# Side-chain swaps in a minibinder against YlbF

The target, the cell fate regulator YlbF from Eubacteriales: MAKIDAALDLCVELGKILSETEEFQKMKEAEANLLHGEEARALVEGLQALQMEIQKKKLAGLQLTEEDKKRMQETEAKALANPLVKASFEAHEKFQGVMSLVSTKIREGINSNSQQMPTDEEEEEDLN

The starting binder, 64 residues long: MSAKIFLKTLLVYDLMEEAKRSGSEEIVREILRLLQSIAKDIDDEDDKVFFFFLSREVVRVILN

The predicted pose of the binder on its target:
């Protein structure tokens, strides 16, 4: 049994366990509630449009302004007044924390072997 | 949530840590291209909501 097979089994278990976490389940519940709230959906759609504008400006190399920041803050504040939107923000923030930790732990595992041998970044020339 | 969206989301979080640490505009642009790629993978309403919140986290970083 190769080490890659064990790693793949762990990936399946990780996905299963993540889907069973309270954070994931509450996030999915909040998503469903948001989709059934007409006012909440409209607020999110307005925020999404503004997010898209800002992303496109940044990709185009344009400067983001204090006005852009202010518009985003004001639009978010209005959306957060809706309880379904607020609940979704809170649930997603918790799940985002889980995902950040998962990323950190994977990197920690990869780096555990760096103490035993030189890193790949020292020798990149040997190819072809 | 599809595996493509999940894996790309993990990459977004890893790149965001690097962007915060380095201040690299190139990494920020890579994150934004990755969001565009995730947007193309979306095929249901639940994933749209998830993508909205992921995008919000990224926008918060680039406005900061």
């Amino acid at each position: 049994m190769a080490k890659i097979d064990a790693a793949l089994d762990l990936c399946v278990e990780l996905g299963k366990i993540l889907s069973e976490t309270e954070e994931f389940q509450k996030m999915k519940e909040a998503e469903a509630n948001l989709l059934h709230g007409e006012e909440a959906r409209a607020l999110v759609e307005g925020l999404q449009a503004l997010q898209m504008e800002i992303q496109k400006k940044k990709l185009a190399g344009l400067q983001l302004t204090e006005e852009d920041k202010k518009r985003m803050q004001e639009t978010e504040a209005k959306a957060l007044a809706n309880p379904l939107v607020k609940a979704s923000f809170e649930a997603h923030e918790k799940f985002q924390g889980v995902m950040s930790l998962v990323s950190t732990k994977i990197r920690e595992g990869i780096n555990s072997n760096s103490q035993q041998m030189p890193t790949d970044e020292e020798e990149e020339e040997d190819l072809n | 949530m599809s595996a493509k969206i999940f894996l790309k989301t993990l990459l977004v979080y890893d790149l965001m840590e690097e962007a915060k640490r380095s201040g690299s505009e190139e990494i920020v642009r890579e994150i934004l291209r990755l969001l565009q790629s995730i947007a193309k993978d979306i095929d249901d309403e639940d994933d749209k909501v998830f993508f909205f919140f992921l995008s919000r986290e990224v926008v918060r970083v680039i406005l900061n």

The site is largely helical. The binder's helix 1 lies by target L18, M99 and R107, its helix 2 by Q55, K58 and L59, and its helix 3 runs from K28 past F89 and H92 to L64. Every structure and binding effect here is computed, and however plausible, none has been measured.

Each mutant is built on the current lead, initially the starting binder, and compared with it. Swaps always name binder residues.

## Helix 3 and its flanking helices

What happens with D14E in helix 1 and V49A in helix 3?

Result: The mutant ranks worse. E14 keeps the salt bridge to target R107 and adds a hydrogen bond to S103. Binder V49 covers target E31, L34 and L35, whereas alanine reaches only E31. Losing the leucines is the likelier cost, though neither swap is tested alone.

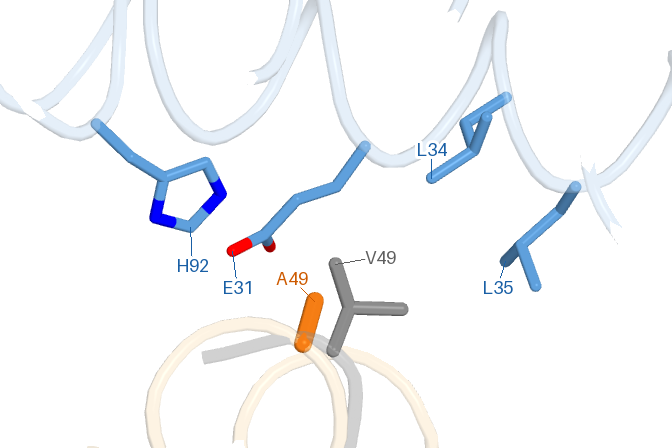
V49A near target E31, L34 and L35, with the old side chain gray, the new one orange and target residues blue. Each close-up shows one of several predicted models, with close polar atoms joined by dashes; a bond that most other predictions lack is treated as absent in the text.

How do E57N and L63W, both in helix 3, fare?

Result: Together they rank worse. N57 stays against target Q96 and gains a hydrogen bond to it. W63 retains the leucine's contacts with target I54, L64, K69 and M72 and adds D68, but binder I62 loses target L64. The bulky ring may disturb its neighbour's fit.

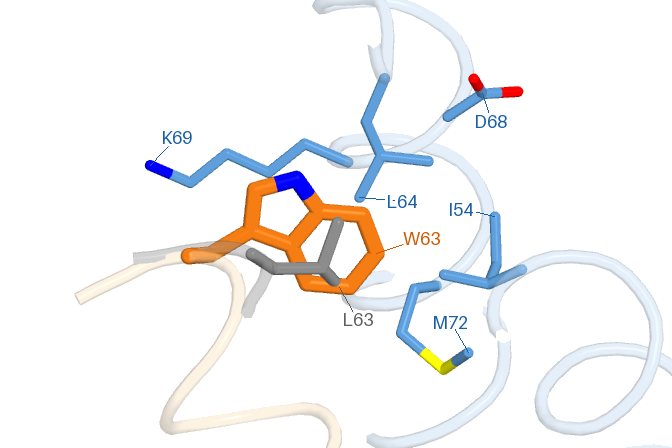
L63W among target I54, L64, D68, K69 and M72.

What does E57T do on its own?

Result: The ranking hardly moves. Threonine rests against target Q96 as glutamate does, suggesting that this contact needs neither a long side chain nor a charge.

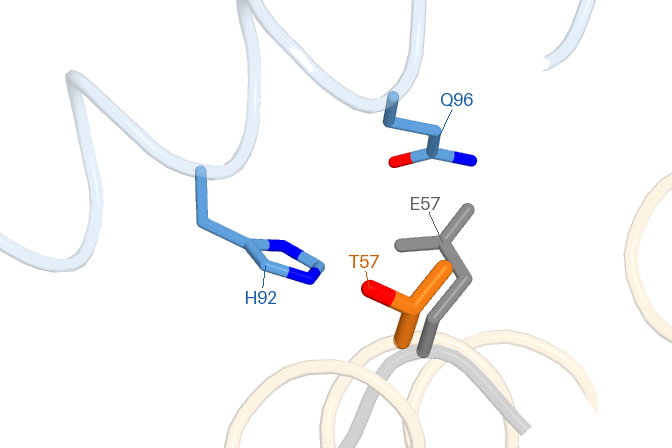
E57T beside target H92 and Q96.

What about R29M in helix 2 with V49E in helix 3?

Result: This pair ranks worse. M29 keeps target L59 and adds K58. E49 holds only target L35, giving up E31 and L34, and binder T9 loses target M99. A carboxylate probably suits this patch of leucines and glutamate poorly, and both mutants that replace V49 have now lost L34.

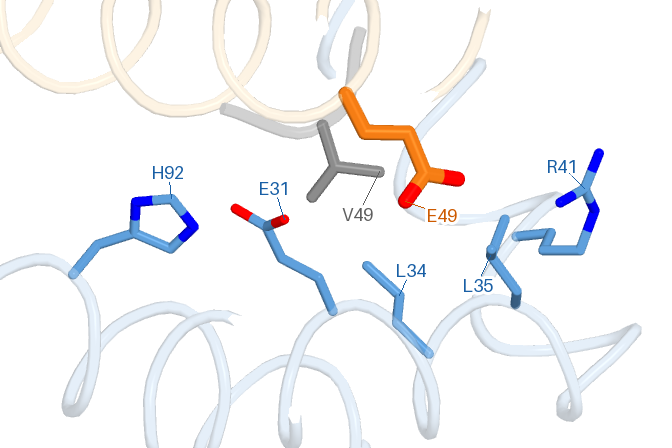
V49E near target E31, L34 and L35.

## The middle of helix 3

Does combining V28I in helix 2 with F50V change the ranking?

Result: It stays about level. I28 touches target K58 just as valine does, while V50 loses the phenylalanine's hold on target M27 and F95. Binder T9, R29 and E45 also lose contacts, but binder F51 meets target M52 and binder S55 hydrogen-bonds to target Q55, which may compensate.

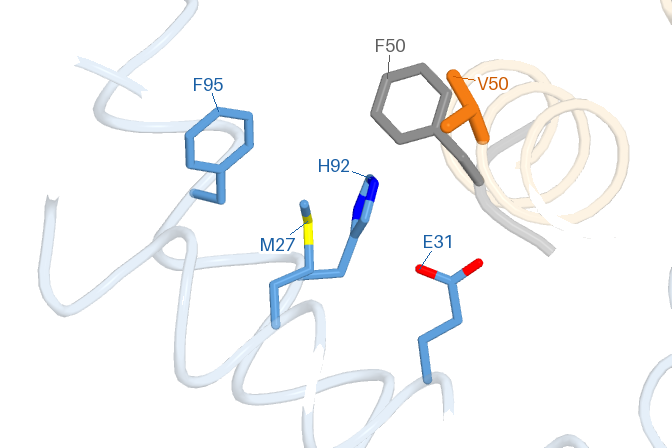
F50V near target M27, H92 and F95.

How does the binder respond to L10D in helix 1 and F53S?

Result: It ranks far worse. L10 lies against target M99 and V102, while aspartate finds no lasting partner. F53 nestles among target S88, F89 and H92, with a backbone hydrogen bond to Q96, but serine keeps only H92. The binder settles differently, and its F6, T9 and Y13 lose contacts too. Stripping two hydrophobic anchors at once probably explains the drop.

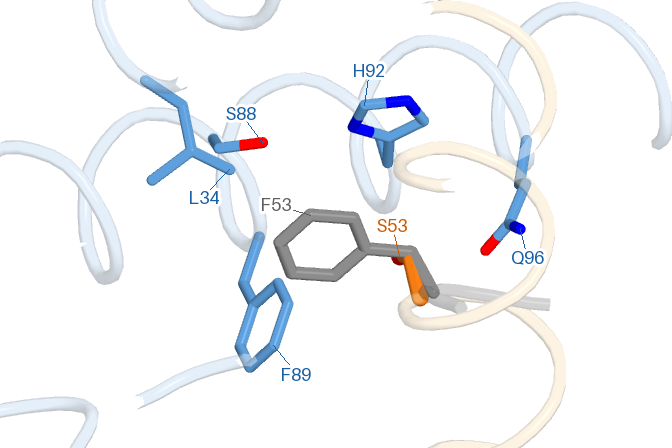
F53S near target S88, F89, H92 and Q96.

And if F50L and F53L are made together?

Result: The mutant ranks far worse. L50 no longer reaches target M27 or F95, and L53 retains only H92. Binder F6 picks up target L14, but binder R29, E45 and V49 each lose a contact. Since an earlier mutant tolerates losing F50, suspicion falls on position 53, where a flat ring seems to offer something leucine cannot.

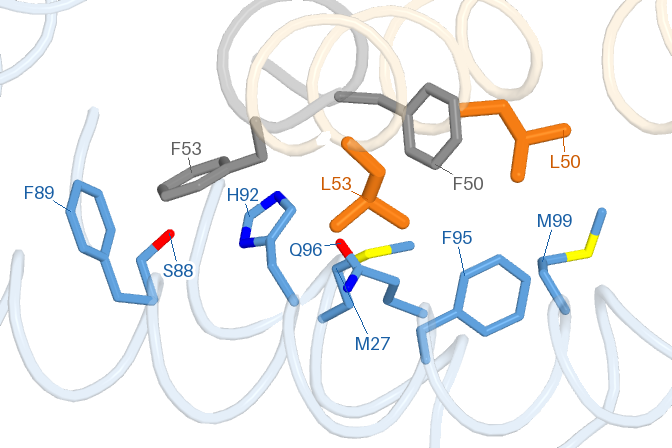
F50L and F53L near target M27, F89, H92 and F95.

What comes of F52V alone?

Result: It ranks better and becomes the current lead. Valine keeps target V44, L47 and Q48 and the backbone hydrogen bond to Q51, giving up only the packing against Q51. Binder F50 now meets target H92, and binder L63 meets D68. The smaller side chain may let helix 3 sit more snugly.

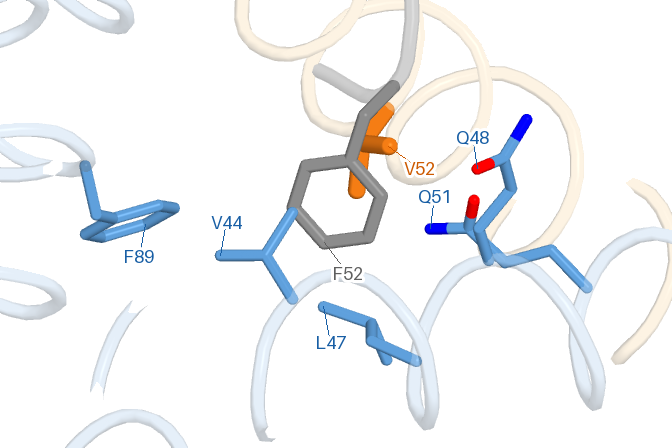
F52V beside target V44, L47, Q48 and Q51.

## The helix ends and the wider rim

With V52 carried forward, what does I62L do at the end of helix 3?

Result: The two designs rank about the same. Leucine stays on target K58 but loses L64, so that contact appears dispensable by itself.

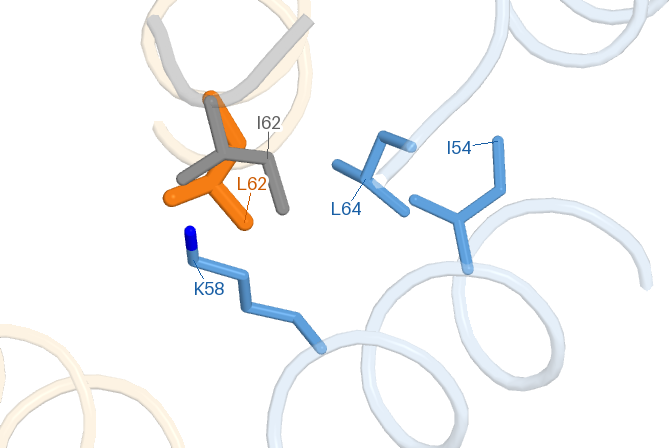
I62L near target I54, K58 and L64.

How do E25S in helix 2 and V52F perform?

Result: The combination ranks worse. Serine gives up the salt bridge to target K58 and only grazes it. F52 again leans on target Q51, and binder L63 loses D68, although binder R60 gains a salt bridge to target E93. This agrees with the preference for valine at 52, but the lost K58 bridge may contribute.

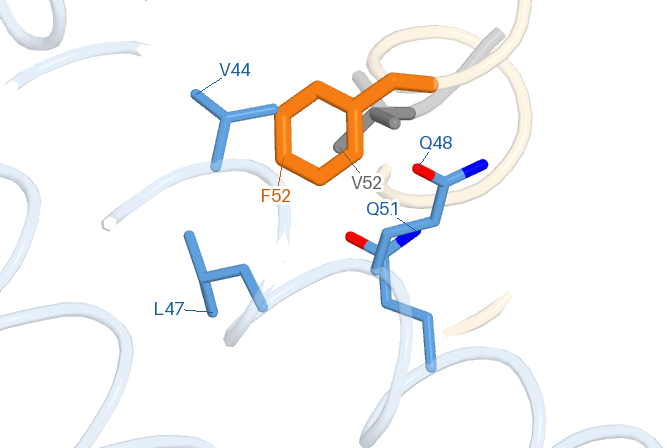
V52F beside target V44, L47, Q48 and Q51.

What follows from F6W and E17D in helix 1?

Result: They rank worse than the current lead. Tryptophan keeps target M99 but trades L18 for F24 and F95. D17 loses the glutamate's faint contact with target R107. Binder R21 is no longer close to R107, which should ease repulsion, so the contacts give no clear explanation. The larger ring may simply fit less well.

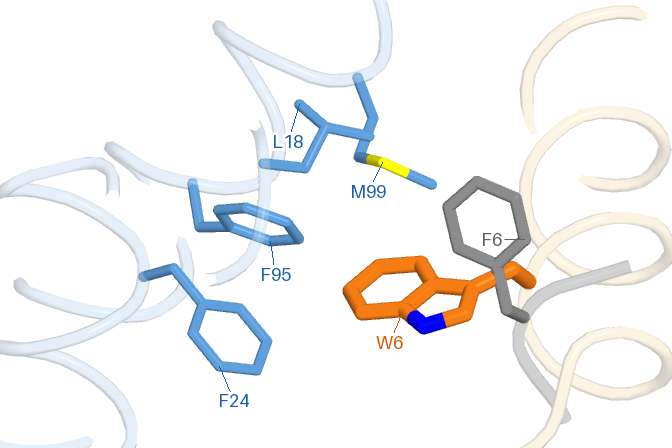
F6W among target L18, F24, F95 and M99.

Where do D46Q and E57D, both in helix 3, leave the design?

Result: The mutant ranks better and takes over as the current lead. D46 forms a salt bridge with target K28 but sits near the like-charged E31. Neutral glutamine instead hydrogen-bonds to E31 and the K28 backbone, and lies along E31, A32 and L35. At 57, a glancing contact with target Q96 gives way to a hydrogen bond with H92.

Elsewhere, binder Y13 and D14 gain hydrogen bonds to target H92 and S103, binder M1 replaces F50 against target F95, and binder R21 is no longer near R107. Relieved repulsion and new hydrogen bonds plausibly both help, but the credit cannot be divided between the swaps.

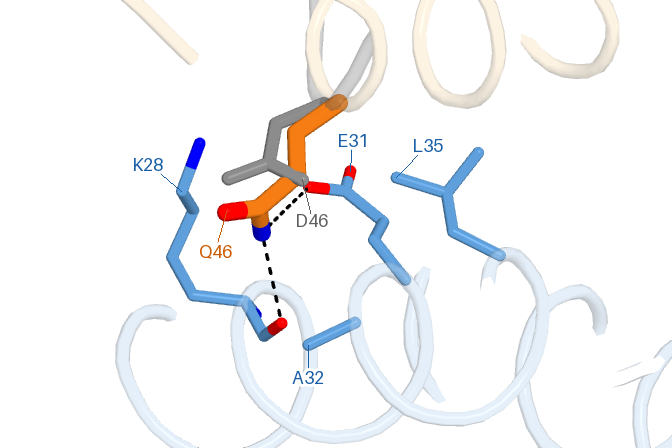
D46Q beside target K28, E31, A32 and L35.

## Helices 1 and 2

On a lead carrying Q46, V52 and D57, what do K4R and V28A do?

Result: The ranking is essentially unchanged. Neither lysine nor arginine at 4 holds on to the target, and A28 only brushes target K58, where valine makes fuller contact. Binder F50 takes target F95 back from M1. Size at 28 seems to matter little.

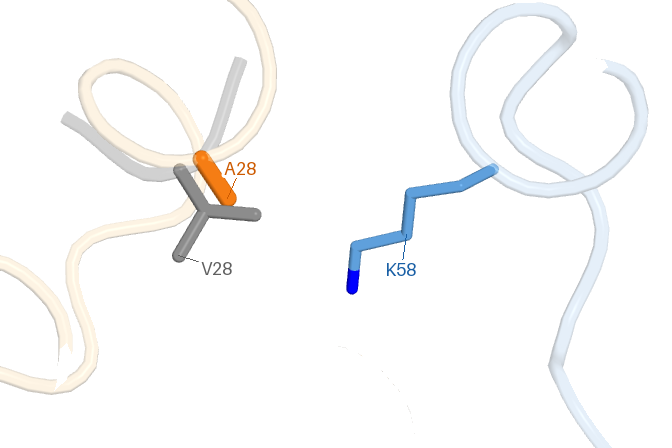
V28A next to target K58.

How does F6M fare alongside E25D?

Result: This mutant ranks about even with the current lead. Methionine keeps target L18 and exchanges M99 for F24, while aspartate preserves the salt bridge to K58. Binder M1 moves from target F95 to F24, and binder F50 regains F95. Each swap retains its position's basic chemistry.

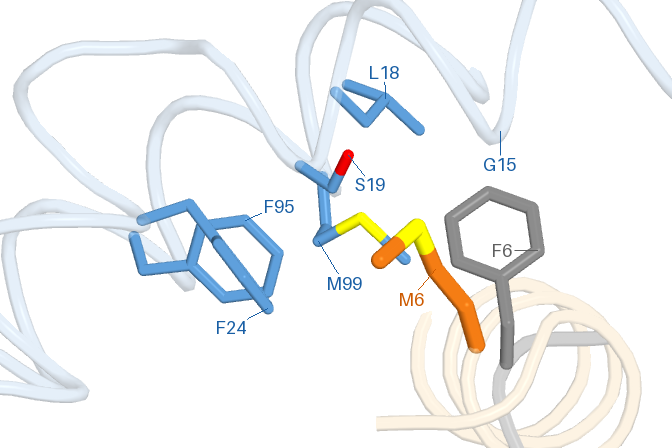
F6M near target L18, F24, F95 and M99.

What does F6M do by itself?

Result: Again the ranking holds steady. M6 touches target L18 and F24 in place of L18 and M99, and binder M1 loses target F95. A flexible hydrophobic chain can evidently stand in for this ring.

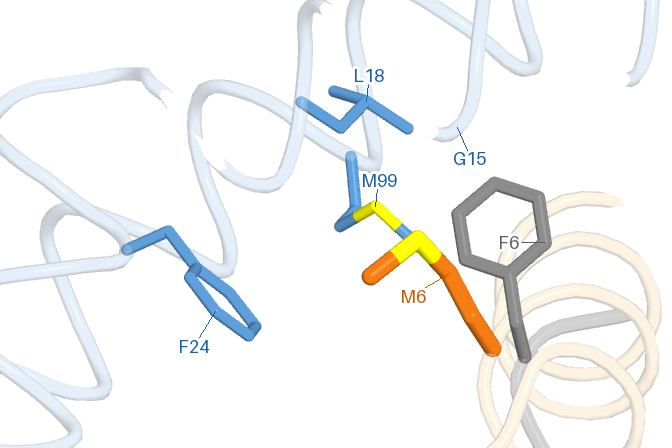
F6M near target L18, F24 and M99.

What about E25D with L32I, both in helix 2?

Result: They rank on a par with the current lead. D25 maintains the salt bridge to target K58, and I32 covers target Q55, K58 and L59 as leucine does. Binder I62 also reaches Q55, with no evident benefit.

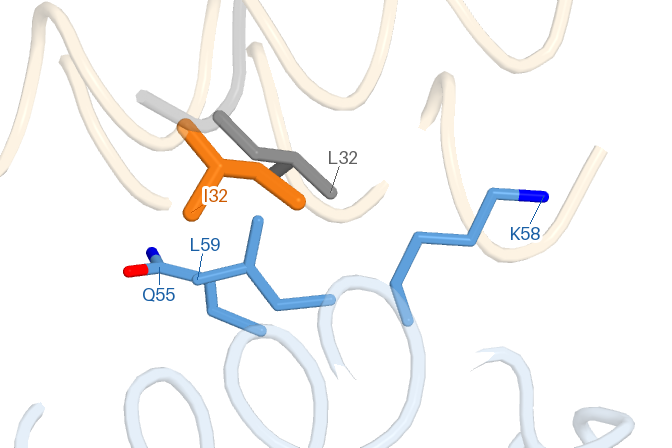
L32I against target Q55, K58 and L59.

## The whole interface

The best design carries D46Q, F52V and E57D. It ranks far better than the start, and its interface is predicted with confidence.

Its sequence: MSAKIFLKTLLVYDLMEEAKRSGSEEIVREILRLLQSIAKDIDDEQDKVFFVFLSRDVVRVILN

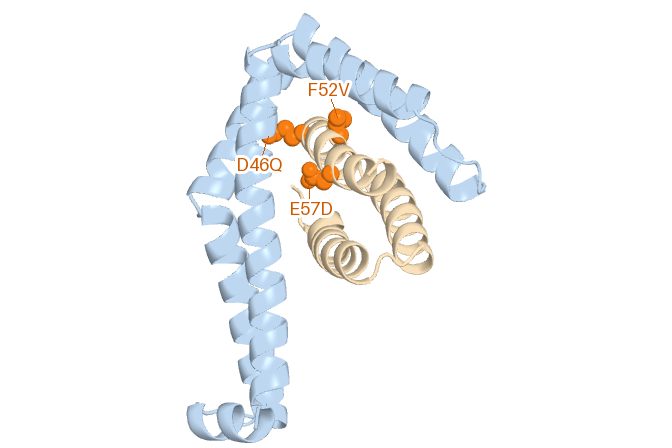
The final complex, with the target pale blue, the binder pale orange and side chains that differ from the start as orange spheres.

The predictions favor a hydrophobic face on helix 3: phenylalanine at 53 against target S88, F89 and H92, compact valine at 52 against V44, L47 and Q48, valine at 49 against L34 and L35, and leucine at 63 near I54 and M72. Helix 1 adds leucine at 10 by target M99, and phenylalanine or methionine at 6 by L18. The clearest single-swap evidence is for V52, while most other preferences are inferred from pairs.

Around that face, they favor glutamine at 46 beside target E31, together with aspartate at 57 by H92. Either acid at 25 can pair with target K58, and positions 4, 28, 32 and 62 tolerate the modest swaps tried.

Phenylalanine at 52 is best avoided. So, more tentatively, are tryptophan at 6 or 63, alanine or glutamate at 49, aspartate at 10, and serine or leucine at 53, which all appear only in mutants predicted to bind less well.